Heavy-chain and light-chain swaps in an antibody Fv against an actinomycete cupin-domain protein

Target, a cupin type-2 domain-containing protein from Actinomycetes: MTETPRRVADSTDFARVPPASGSAWRLDSPARDLDANIIALTPGDTIDRHNGPALDVLIHVISGSGVLATDDEDIALSPGAIVWLPRRTPRAFTACEHGLSYLSVHQRKPGLSIGIAPPQ

Starting antibody Fv, heavy chain then light chain: VH: QVQLVQSGAEVKKPGASVKVSCKASGYTKRILSSNWVRQAPGQGLEWIGWIFHIVNSAKYNEKFKGRVTMTRDTSISTAYMELSRLRSDDTAVYYCATTERFHPWLLAYWGQGTLVTVSS VL: DIQMTQSPSSLSASVGDRVTITCKASQNINNKLAWFQQKPGKAPKALIYSASSLQSGVPSRFSGSGSGTDFTLTISSLQPEDFATYYCQQERSALPTFGQGTKLEIK

The predicted pose of the binder on its target:
């Protein structure tokens, strides 16, 4: 409501993998209906197989390389790749020799005033 | 479910190169990467490097820096390792081993080994 | 690099004995540890992955336990075909490393 359009990040700031794996950036707007993170994995690090959230996820690879494993097929991750992950699907990430950085976006349903999250 | 068949034994002189092949058959879609491991007579296992198949990304043990190249030809499900400037202490059995999608660093399946003998 | 230390280096046992082999990692590897069997003149064969999960086709007398840095392979009733050298491998990092091996001899 009091929010104005603003630049919240520059993906070129994440072209280098940080010394540790984890969330390198998170969208932090109080009244948001999206959650977004930039996730970094150091070379050879993994996110083990797990079920995805009850929401569809869109991923955009910023830098590095890796493999996204699913129960169906492996998906090569390279800069510029955009991957759609249907809700609840199992997935795992492996970063290759240069690490991996990617943007992850999905719907957010605020617990409060809430039941207002738009359908989509 | 995956079978790995390597090329035959080789006898080389110091200073030469050797190229060992590793052909996969069976359910090869589960193969994430190929690894090369050697075993000198009476010794333990020494990892040489890996190559990821779908991203064509490779990493080598620093001990072999500048002497090893790993490649693959996905059309014939074959991985290769070339070791140059051979020395007598490179005499060993060279194994290929593969990993699968949810266990990226586990050497799950092994070839029969290729004896490389380096003698003057 | 993550160093893997096995003990003992060798041991002798009789058919029917319970045998344990240990593997210690230089840092926490969670459950990312595999065990291999290698018979003379043969390639290593995977027995256990993720510390305790049995590979398909491996006899149930083989079991693995442990987490963090300390791991154990157990053979509950030794058979004549279990004569071999056993290796652990950490599967946590992109630089696979192996223990030095444990030679199991059957009396």
């Amino acid at each position: 409501m009091t929010e104005t359009p603003r630049r919240v990040a520059d993906s070129t700031d994440f072209a280098r993998v940080p010394p540790a794996s984890g969330s390198a950036w998170r969208l932090d707007s109080p009244a948001r209906d999206l959650d977004a993170n930039i996730i970094a994995l150091t070379p050879g690090d993994t996110i083990d197989r797990h079920n995805g959230p009850a929401l569809d996820v869109l991923i955009h690879v910023i830098s590095g390389s890796g493999v996204l494993a699913t129960d169906d097929e492996d998906i090569a991750l390279s800069p510029g790749a955009i991957v759609w992950l249907p809700r609840r699907t199992p997935r795992a990430f492996t970063a290759c020799e240069h690490g991996l950085s990617y943007l992850s976006v999905h719907q957010r349903k605020p617990g409060l005033s809430i039941g207002i999250a738009p359908p989509q | 479910q995956v079978q790995l068949v390597q090329s035959g034994a080789e006898v080389k002189k110091p200073g030469a190169s050797v190229k060992v092949s590793c052909k996969a058959s069976g359910y090869t879609k589960r193969i994430l990467s190929s690894n090369w491991v050697r075993q000198a007579p009476g010794q333990g296992l020494e990892w040489i490097g890996w190559i990821f198949h779908i991203v064509n990304s490779a990493k080598y043990n620093e001990k072999f820096k500048g002497r090893v190249t790993m490649t693959r030809d996905t059309s014939i499900s074959t991985a290769y390792m070339e070791l140059s400037r051979l020395r007598s202490d490179d005499t060993a059995v060279y194994y290929c081993a593969t990993t699968e999608r949810f266990h990226p660093w586990l050497l799950a399946y092994w070839g029969q080994g290729t004896l490389v003998t380096v003698s003057s | 690099d993550i160093q893997m230390t096995q003990s003992p280096s060798s041991l002798s046992a009789s058919v029917g004995d319970r045998v344990t082999i240990t593997c210690k990692a230089s840092q926490n590897i969670n459950n990312k540890l595999a065990w291999f069997q290698q018979k003379p003149g043969k390639a290593p064969k995977a027995l256990i992955y993720s510390a305790s999960s049995l590979q398909s086709g491996v006899p149930s007398r083989f079991s693995g336990s442990g987490s963090g840095t300390d791991f154990t392979l157990t053979i509950s009733s030794l058979q004549p075909e279990d004569f071999a050298t056993y290796y652990c491998q950490q599967e946590r990092s992109a630089l696979p490393t192996f223990g030095q091996g444990t030679k199991l001899e059957i009396k």

Residue numbers simply count along each chain, so they are not Kabat or IMGT numbers. None of these antibodies has been made or tested: the structures are computed, and so is every statement about binding.

The site on the target has three parts. One is a greasy strand surface around Val67, Ala69, Ile75, Ala76, Ala92 and Thr94. Next to it runs an acidic stretch, Asp71 to Asp74. At the edges sit Asp45 and Asp48 on one side, and Cys96 and Glu97 on another. In the starting model, heavy-chain CDR-H2 covers Val67, Ala76, Cys96 and Glu97, while CDR-H3 reaches Ala69, the acidic stretch and Gly44. The light chain contributes Lys32 and Arg92, which pair with Asp48 and Asp45.

Each variant below is compared with the working design, meaning the best one so far.

1. Heavy-chain I54F and light-chain K32R go in together, and the variant is a much poorer predicted binder, so the working design stays. Heavy-chain Ile54, in CDR-H2, lies against Val67, Asp74, Ile75 and Ala76; light-chain Lys32, in CDR-L1, forms a salt bridge with Asp48. The variant has no reliable predicted placement, so its new contacts can't be read. K32R keeps the positive charge, which may make the bulkier Phe54 the likelier problem, but the pair doesn't separate them.

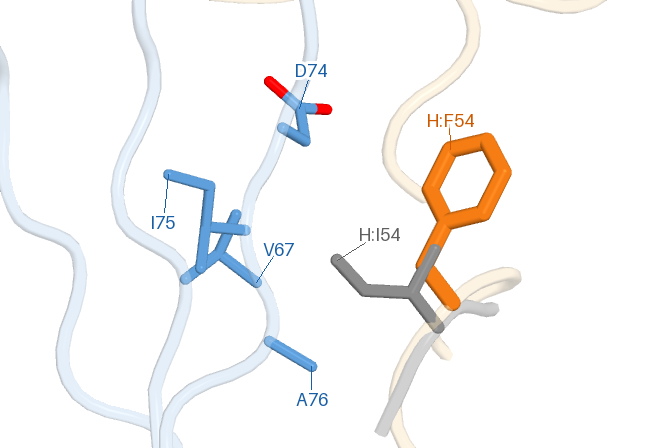
Heavy-chain I54F, with the old side chain in gray, the new one in orange and target residues Val67, Asp74, Ile75 and Ala76 in blue. Here and below, any dashes link polar atoms that lie close in one sampled model; the text goes by what most predictions agree on, which may be fewer bonds.

2. Heavy-chain S57V is a poorer predicted binder, and it is not kept. Ser57, in CDR-H2, touches Cys96 and hydrogen-bonds to Glu97. Val57 still touches Cys96 but has no polar group to offer Glu97, which probably explains part of the drop. Two neighboring contacts with Glu97 also vanish: the packing of heavy-chain Trp50 and the backbone hydrogen bond of heavy-chain Ala58.

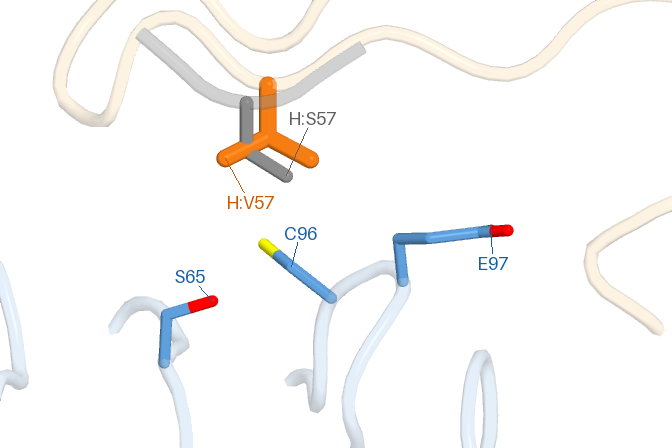
Heavy-chain S57V beside target residues Ser65, Cys96 and Glu97.

3. With heavy-chain S57Y and P104V combined, the result is a much poorer predicted binder, and the working design is unchanged. Ser57 is the Glu97 partner just described, and Pro104, in CDR-H3, packs against Thr94. The prediction doesn't settle on a trustworthy arrangement for this variant. Tyr57 is far larger than serine and may not fit there, but P104V came along, so the blame can't be assigned.

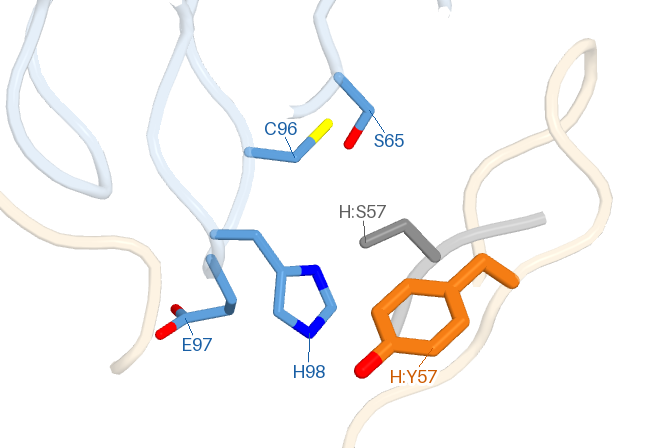
Heavy-chain S57Y near target residues Ser65, Cys96, Glu97 and His98.

4. Light-chain R92I leaves predicted binding about the same, and the working design keeps its arginine. Arg92, in CDR-L3, forms a salt bridge with Asp45; Ile92 can't, and only grazes Gly44. Since losing the charge pair costs so little here, this salt bridge probably adds little to the predicted affinity.

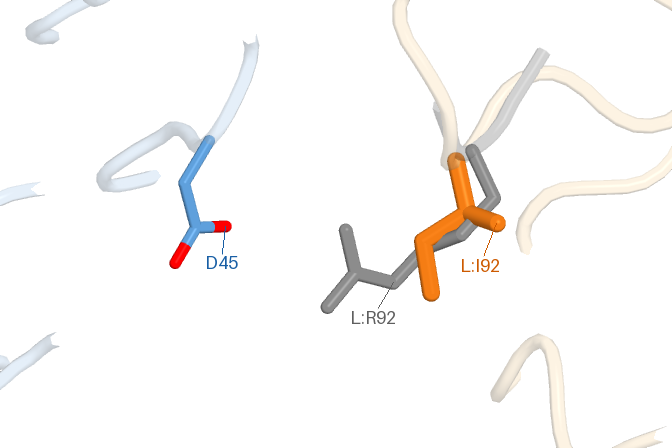
Light-chain R92I next to target residue Asp45.

5. Heavy-chain F102H is a much poorer predicted binder and is dropped. Phe102, in CDR-H3, sits on Arg49, Ala69, Thr70 and Ala92. Histidine is also a ring, but a smaller and more polar one, which plausibly suits this mostly greasy contact less well. The variant's own placement is too uncertain to show what His102 touches.

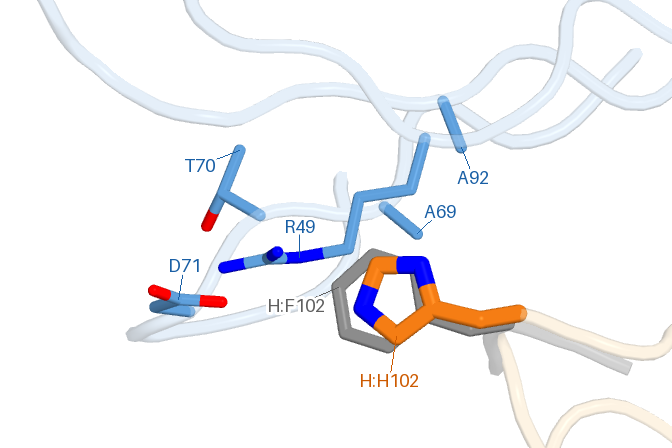
Heavy-chain F102H among target residues Arg49, Ala69, Thr70, Asp71 and Ala92.

6. Swapping heavy-chain I54H, this time alone, gives a poorer predicted binder, so Ile54 remains. This is the CDR-H2 side chain that covers Val67, Asp74, Ile75 and Ala76. A polar ring is a weaker match than isoleucine for the greasy part of that patch, a likely reason for the loss. Again, no dependable pose emerges for the variant.

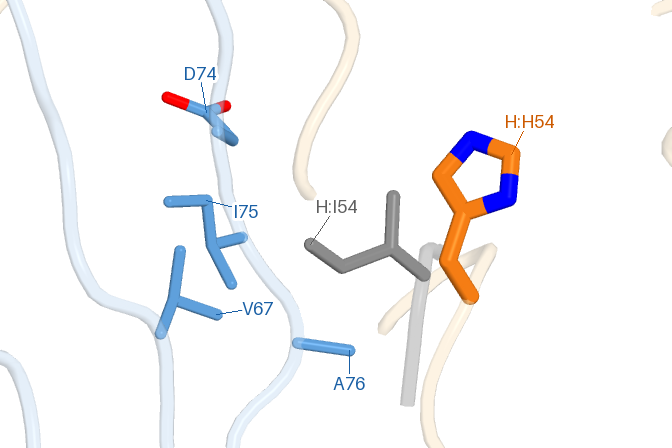
Heavy-chain I54H, laid onto the earlier design's pose, with target residues Val67, Asp74, Ile75 and Ala76.

7. Heavy-chain L32F plus heavy-chain F52L comes out about the same as a predicted binder, and it isn't carried forward. Leu32, in CDR-H1, touches Val67; Phe32 covers Val67 and Thr94. Phe52, in CDR-H2, packs on Val67, Thr94 and Cys96, whereas Leu52 only brushes Cys96. One side chain seems to take over part of the other's greasy contact, which may be why little changes overall.

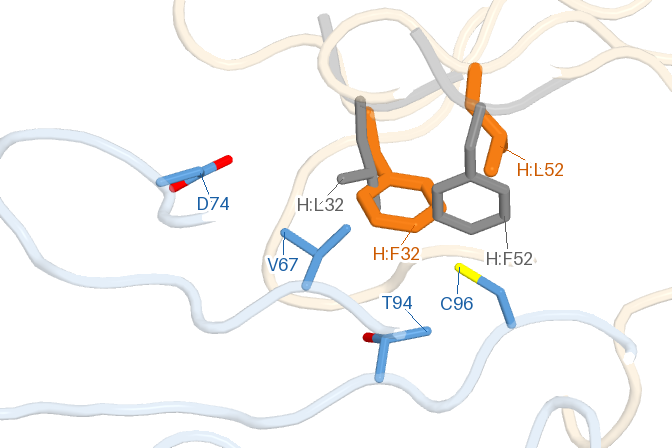
Heavy-chain L32F and F52L around target residues Val67, Asp74, Thr94 and Cys96.

8. Heavy-chain W50F is a poorer predicted binder, and Trp50 stays. Trp50, in CDR-H2, rests on Cys96 and Glu97; Phe50 makes no lasting contact with the target. Its smaller ring probably can't fill the same space. The backbone hydrogen bond from heavy-chain Ala58 to Glu97 goes too, as does one from heavy-chain Arg101 to the backbone of Asp72.

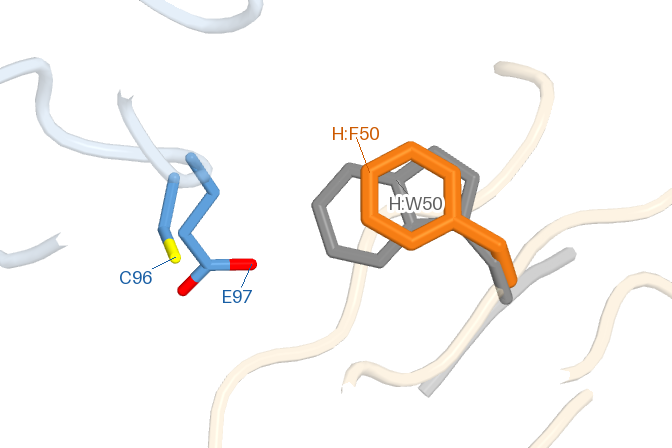
Heavy-chain W50F beside target residues Cys96 and Glu97.

9. Heavy-chain F102Y is a better predicted binder and becomes the working design. Tyr102 keeps all of Phe102's packing on Arg49, Ala69, Thr70 and Ala92. It also gains hydrogen bonds to the backbone of Thr70 and Asp71 and to the Asp71 side chain. The likely reason is simple: the ring is retained, and its added hydroxyl finds polar partners.

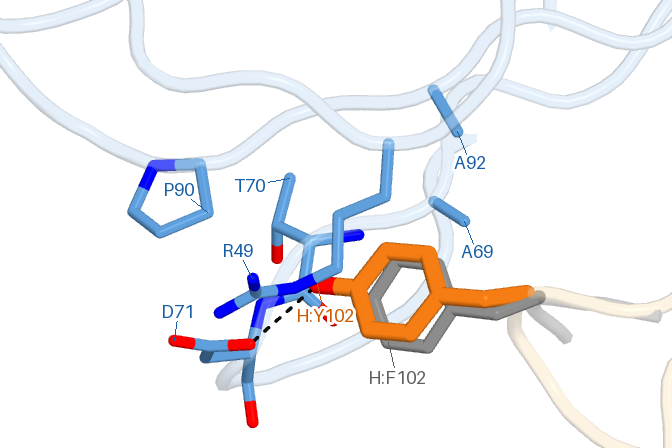
Heavy-chain F102Y with target residues Arg49, Ala69, Thr70, Asp71, Pro90 and Ala92.

10. Heavy-chain Y102F, paired with light-chain R92E, is a poorer predicted binder; the working design keeps Tyr102 and Arg92. Phe102 holds the packing but loses the hydrogen bonds to Thr70 and Asp71. Glu92 replaces a salt bridge with a negative charge close to Asp45. Variant 9 shows that the first swap matters by itself; the repulsion expected from the second may add to it, by an unknown amount.

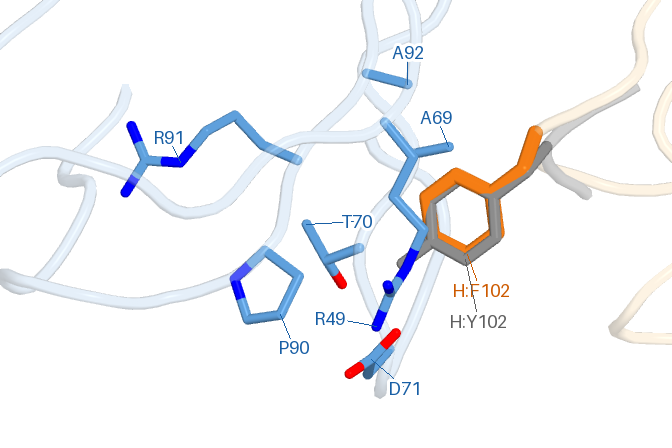
Heavy-chain Y102F among target residues Arg49, Ala69, Thr70, Asp71, Pro90, Arg91 and Ala92.

11. Heavy-chain L32I and F52M together make a predicted binder about equal to the working design, which stays as it is. Ile32 only grazes Val67 and Asp74, where Leu32 packed on Val67. Met52 keeps Cys96 but gives up Val67 and Thr94. As in variant 7, the greasy character is preserved at both positions, and the prediction seems tolerant of its exact shape.

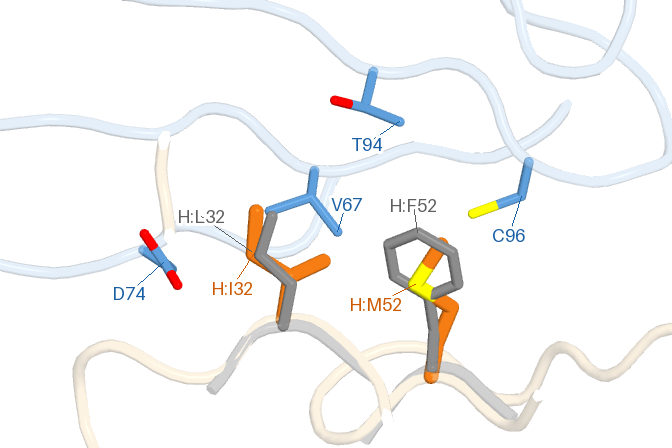
Heavy-chain L32I and F52M near target residues Val67, Asp74, Thr94 and Cys96.

12. Heavy-chain Y102N is a much poorer predicted binder, so Tyr102 is retained. Asparagine is polar and can hydrogen-bond, but it has no aromatic ring to cover Arg49, Ala69, Thr70 and Ala92. That missing ring is the probable cause, though the variant's pose is too unsure to confirm it.

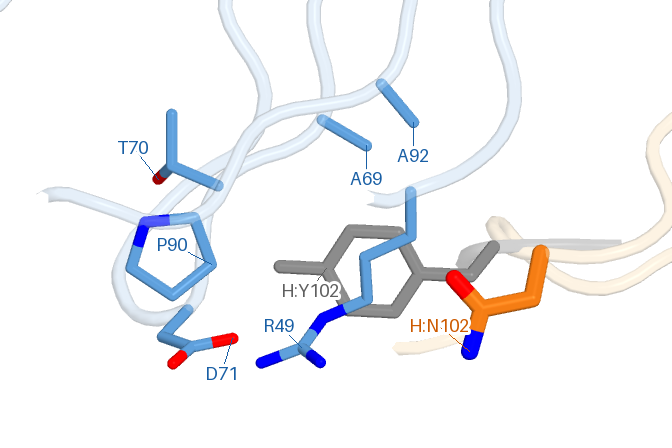
Heavy-chain Y102N with target residues Arg49, Ala69, Thr70, Asp71, Pro90 and Ala92.

13. Heavy-chain L32Q with light-chain A94D is a better predicted binder, and both swaps enter the working design. Gln32 still packs on Val67 and adds a hydrogen bond to Asp74, something leucine can't do. In CDR-L3, Ala94 barely reached Gly44, while Asp94 packs on it. The new hydrogen bond is a plausible contributor, but nothing here tests either swap alone.

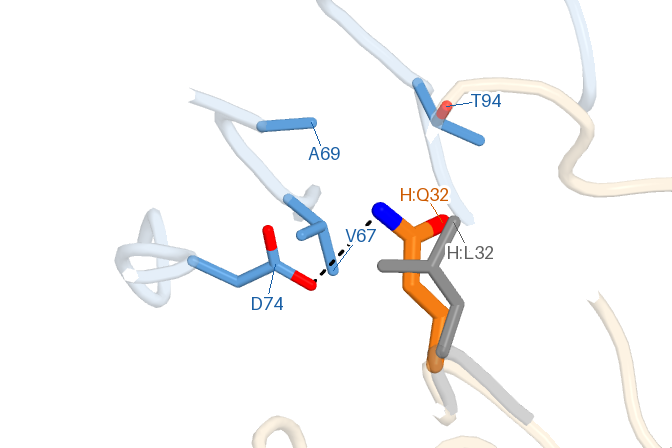
Heavy-chain L32Q beside target residues Val67, Ala69, Asp74 and Thr94.

14. Heavy-chain S57P and R101L, made together, yield a much poorer predicted binder, and neither is kept. Arg101, in CDR-H3, hydrogen-bonds to the backbone of Thr70, Asp71 and Asp72; Leu101 only skims Thr70 and Asp74. Pro57 touches Glu97 but loses serine's hydrogen bond to it. Removing a positive charge from such an acidic stretch probably hurts, though the share due to each swap is unknown.

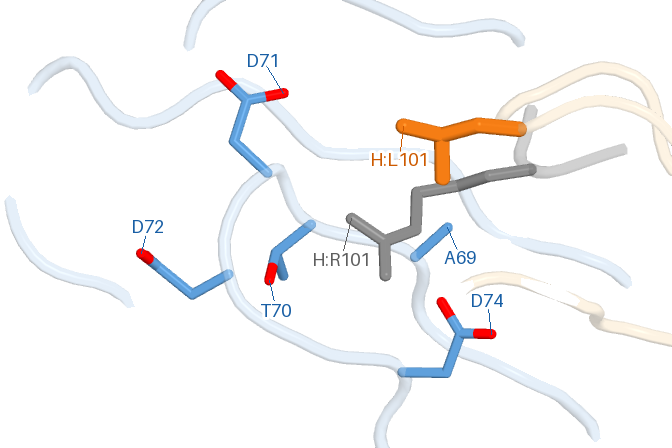
Heavy-chain R101L around target residues Ala69, Thr70, Asp71, Asp72 and Asp74.

15. Heavy-chain S34T and A108L together give a better predicted binder, and the working design takes both. Position 34 is in CDR-H1 and position 108 in CDR-H3, and neither touches the target before or after. Nearby, Arg101 gains packing on Glu73 but loses its hydrogen bond to the backbone of Asp72. These contacts don't explain the gain.

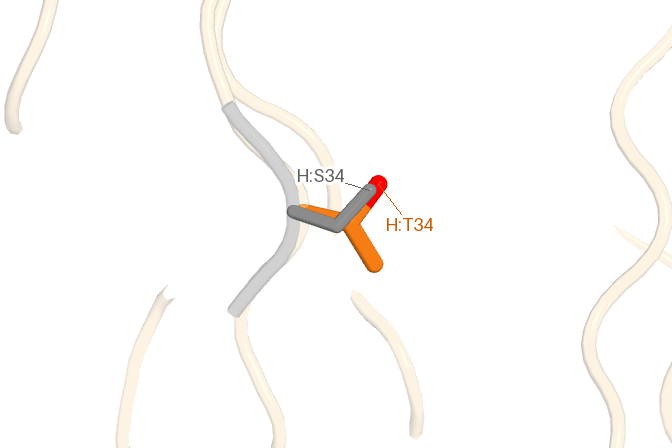
Heavy-chain S34T, with no target residue close enough to be drawn.

16. Heavy-chain S57D plus heavy-chain E100R is a poorer predicted binder, and the working design holds. Asp57 makes more contacts than Ser57, including hydrogen bonds to Ser65 and the backbone of Glu97. Yet it also brings a negative charge up to Glu97, which may outweigh them. Residue 100 has no steady contact with the target in either version, so its part is unclear.

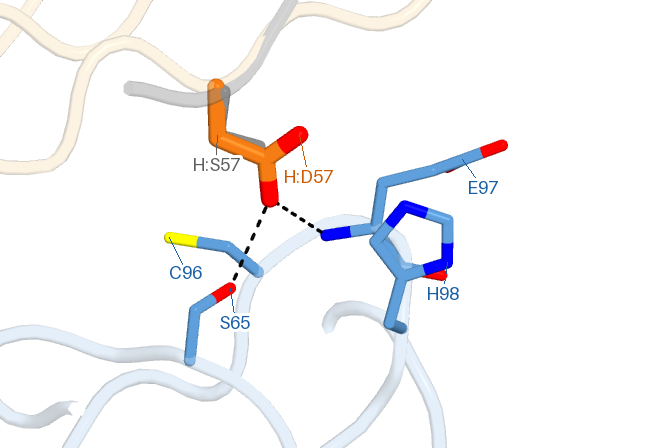
Heavy-chain S57D near target residues Ser65, Cys96, Glu97 and His98.

17. Heavy-chain R30M and V55L leave the predicted binding about the same, and they are not adopted. Arg30, in CDR-H1, only grazed Asp74, and Met30 has no steady contact. Leu55 spreads from Ala76 alone to Gly66, Val67, Ala76 and Cys96. Meanwhile Ser57 and Ala58 lose their contacts with Glu97, so gains and losses may roughly cancel.

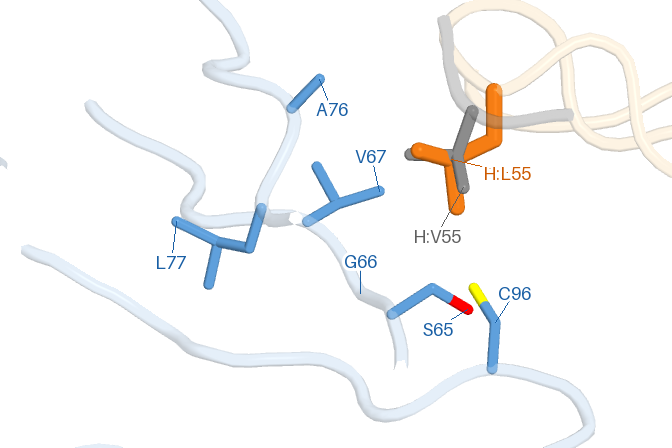
Heavy-chain V55L among target residues Ser65, Gly66, Val67, Ala76, Leu77 and Cys96.

The overall best is therefore variant 15, which carries heavy-chain L32Q, S34T, F102Y and A108L and light-chain A94D. It is a much better predicted binder than the starting design, with a confidently predicted interface.

Final antibody Fv, heavy chain then light chain: VH: QVQLVQSGAEVKKPGASVKVSCKASGYTKRIQSTNWVRQAPGQGLEWIGWIFHIVNSAKYNEKFKGRVTMTRDTSISTAYMELSRLRSDDTAVYYCATTERYHPWLLLYWGQGTLVTVSS VL: DIQMTQSPSSLSASVGDRVTITCKASQNINNKLAWFQQKPGKAPKALIYSASSLQSGVPSRFSGSGSGTDFTLTISSLQPEDFATYYCQQERSDLPTFGQGTKLEIK

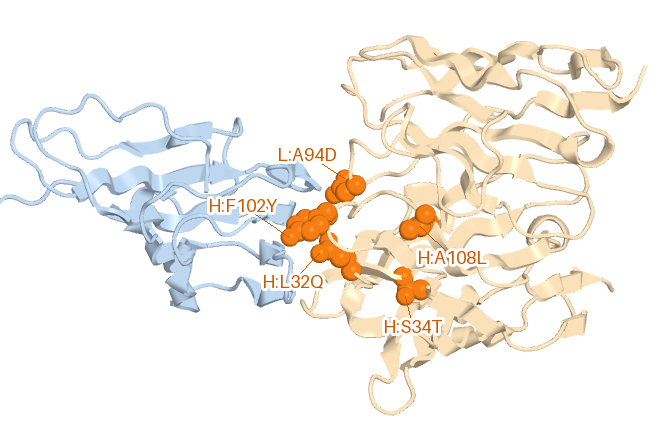
The whole final complex, with the target in pale blue, the binder in pale orange and the side chains that differ from the start as orange spheres.

What does this target want from a binder? The predictions favor the following.

Heavy-chain position 102 is the clearest case. It wants an aromatic ring over Ala69 and Ala92 plus a hydroxyl for Thr70 and Asp71: tyrosine beats phenylalanine, while histidine and asparagine do much worse. Next to it, a positive charge at 101 suits the acidic stretch, although its loss was only tried alongside S57P.

At heavy-chain 54, keep isoleucine against Val67, Ile75 and Ala76; histidine is poorer, and phenylalanine did badly in a pair. At 57, keep a small side chain that can hydrogen-bond to Glu97. Valine alone is poorer, and tyrosine, proline and aspartate all sat in losing pairs. Trp50 is also worth keeping, since phenylalanine is poorer there.

Positions 32 and 52 of the heavy chain accept several greasy side chains, and glutamine at 32 may add a useful link to Asp74. On the light chain, Arg92 looks dispensable, but avoid a negative charge facing Asp45. Finally, residues that never touch the target can still shift the prediction, as S34T and A108L do together, for reasons the contacts don't reveal.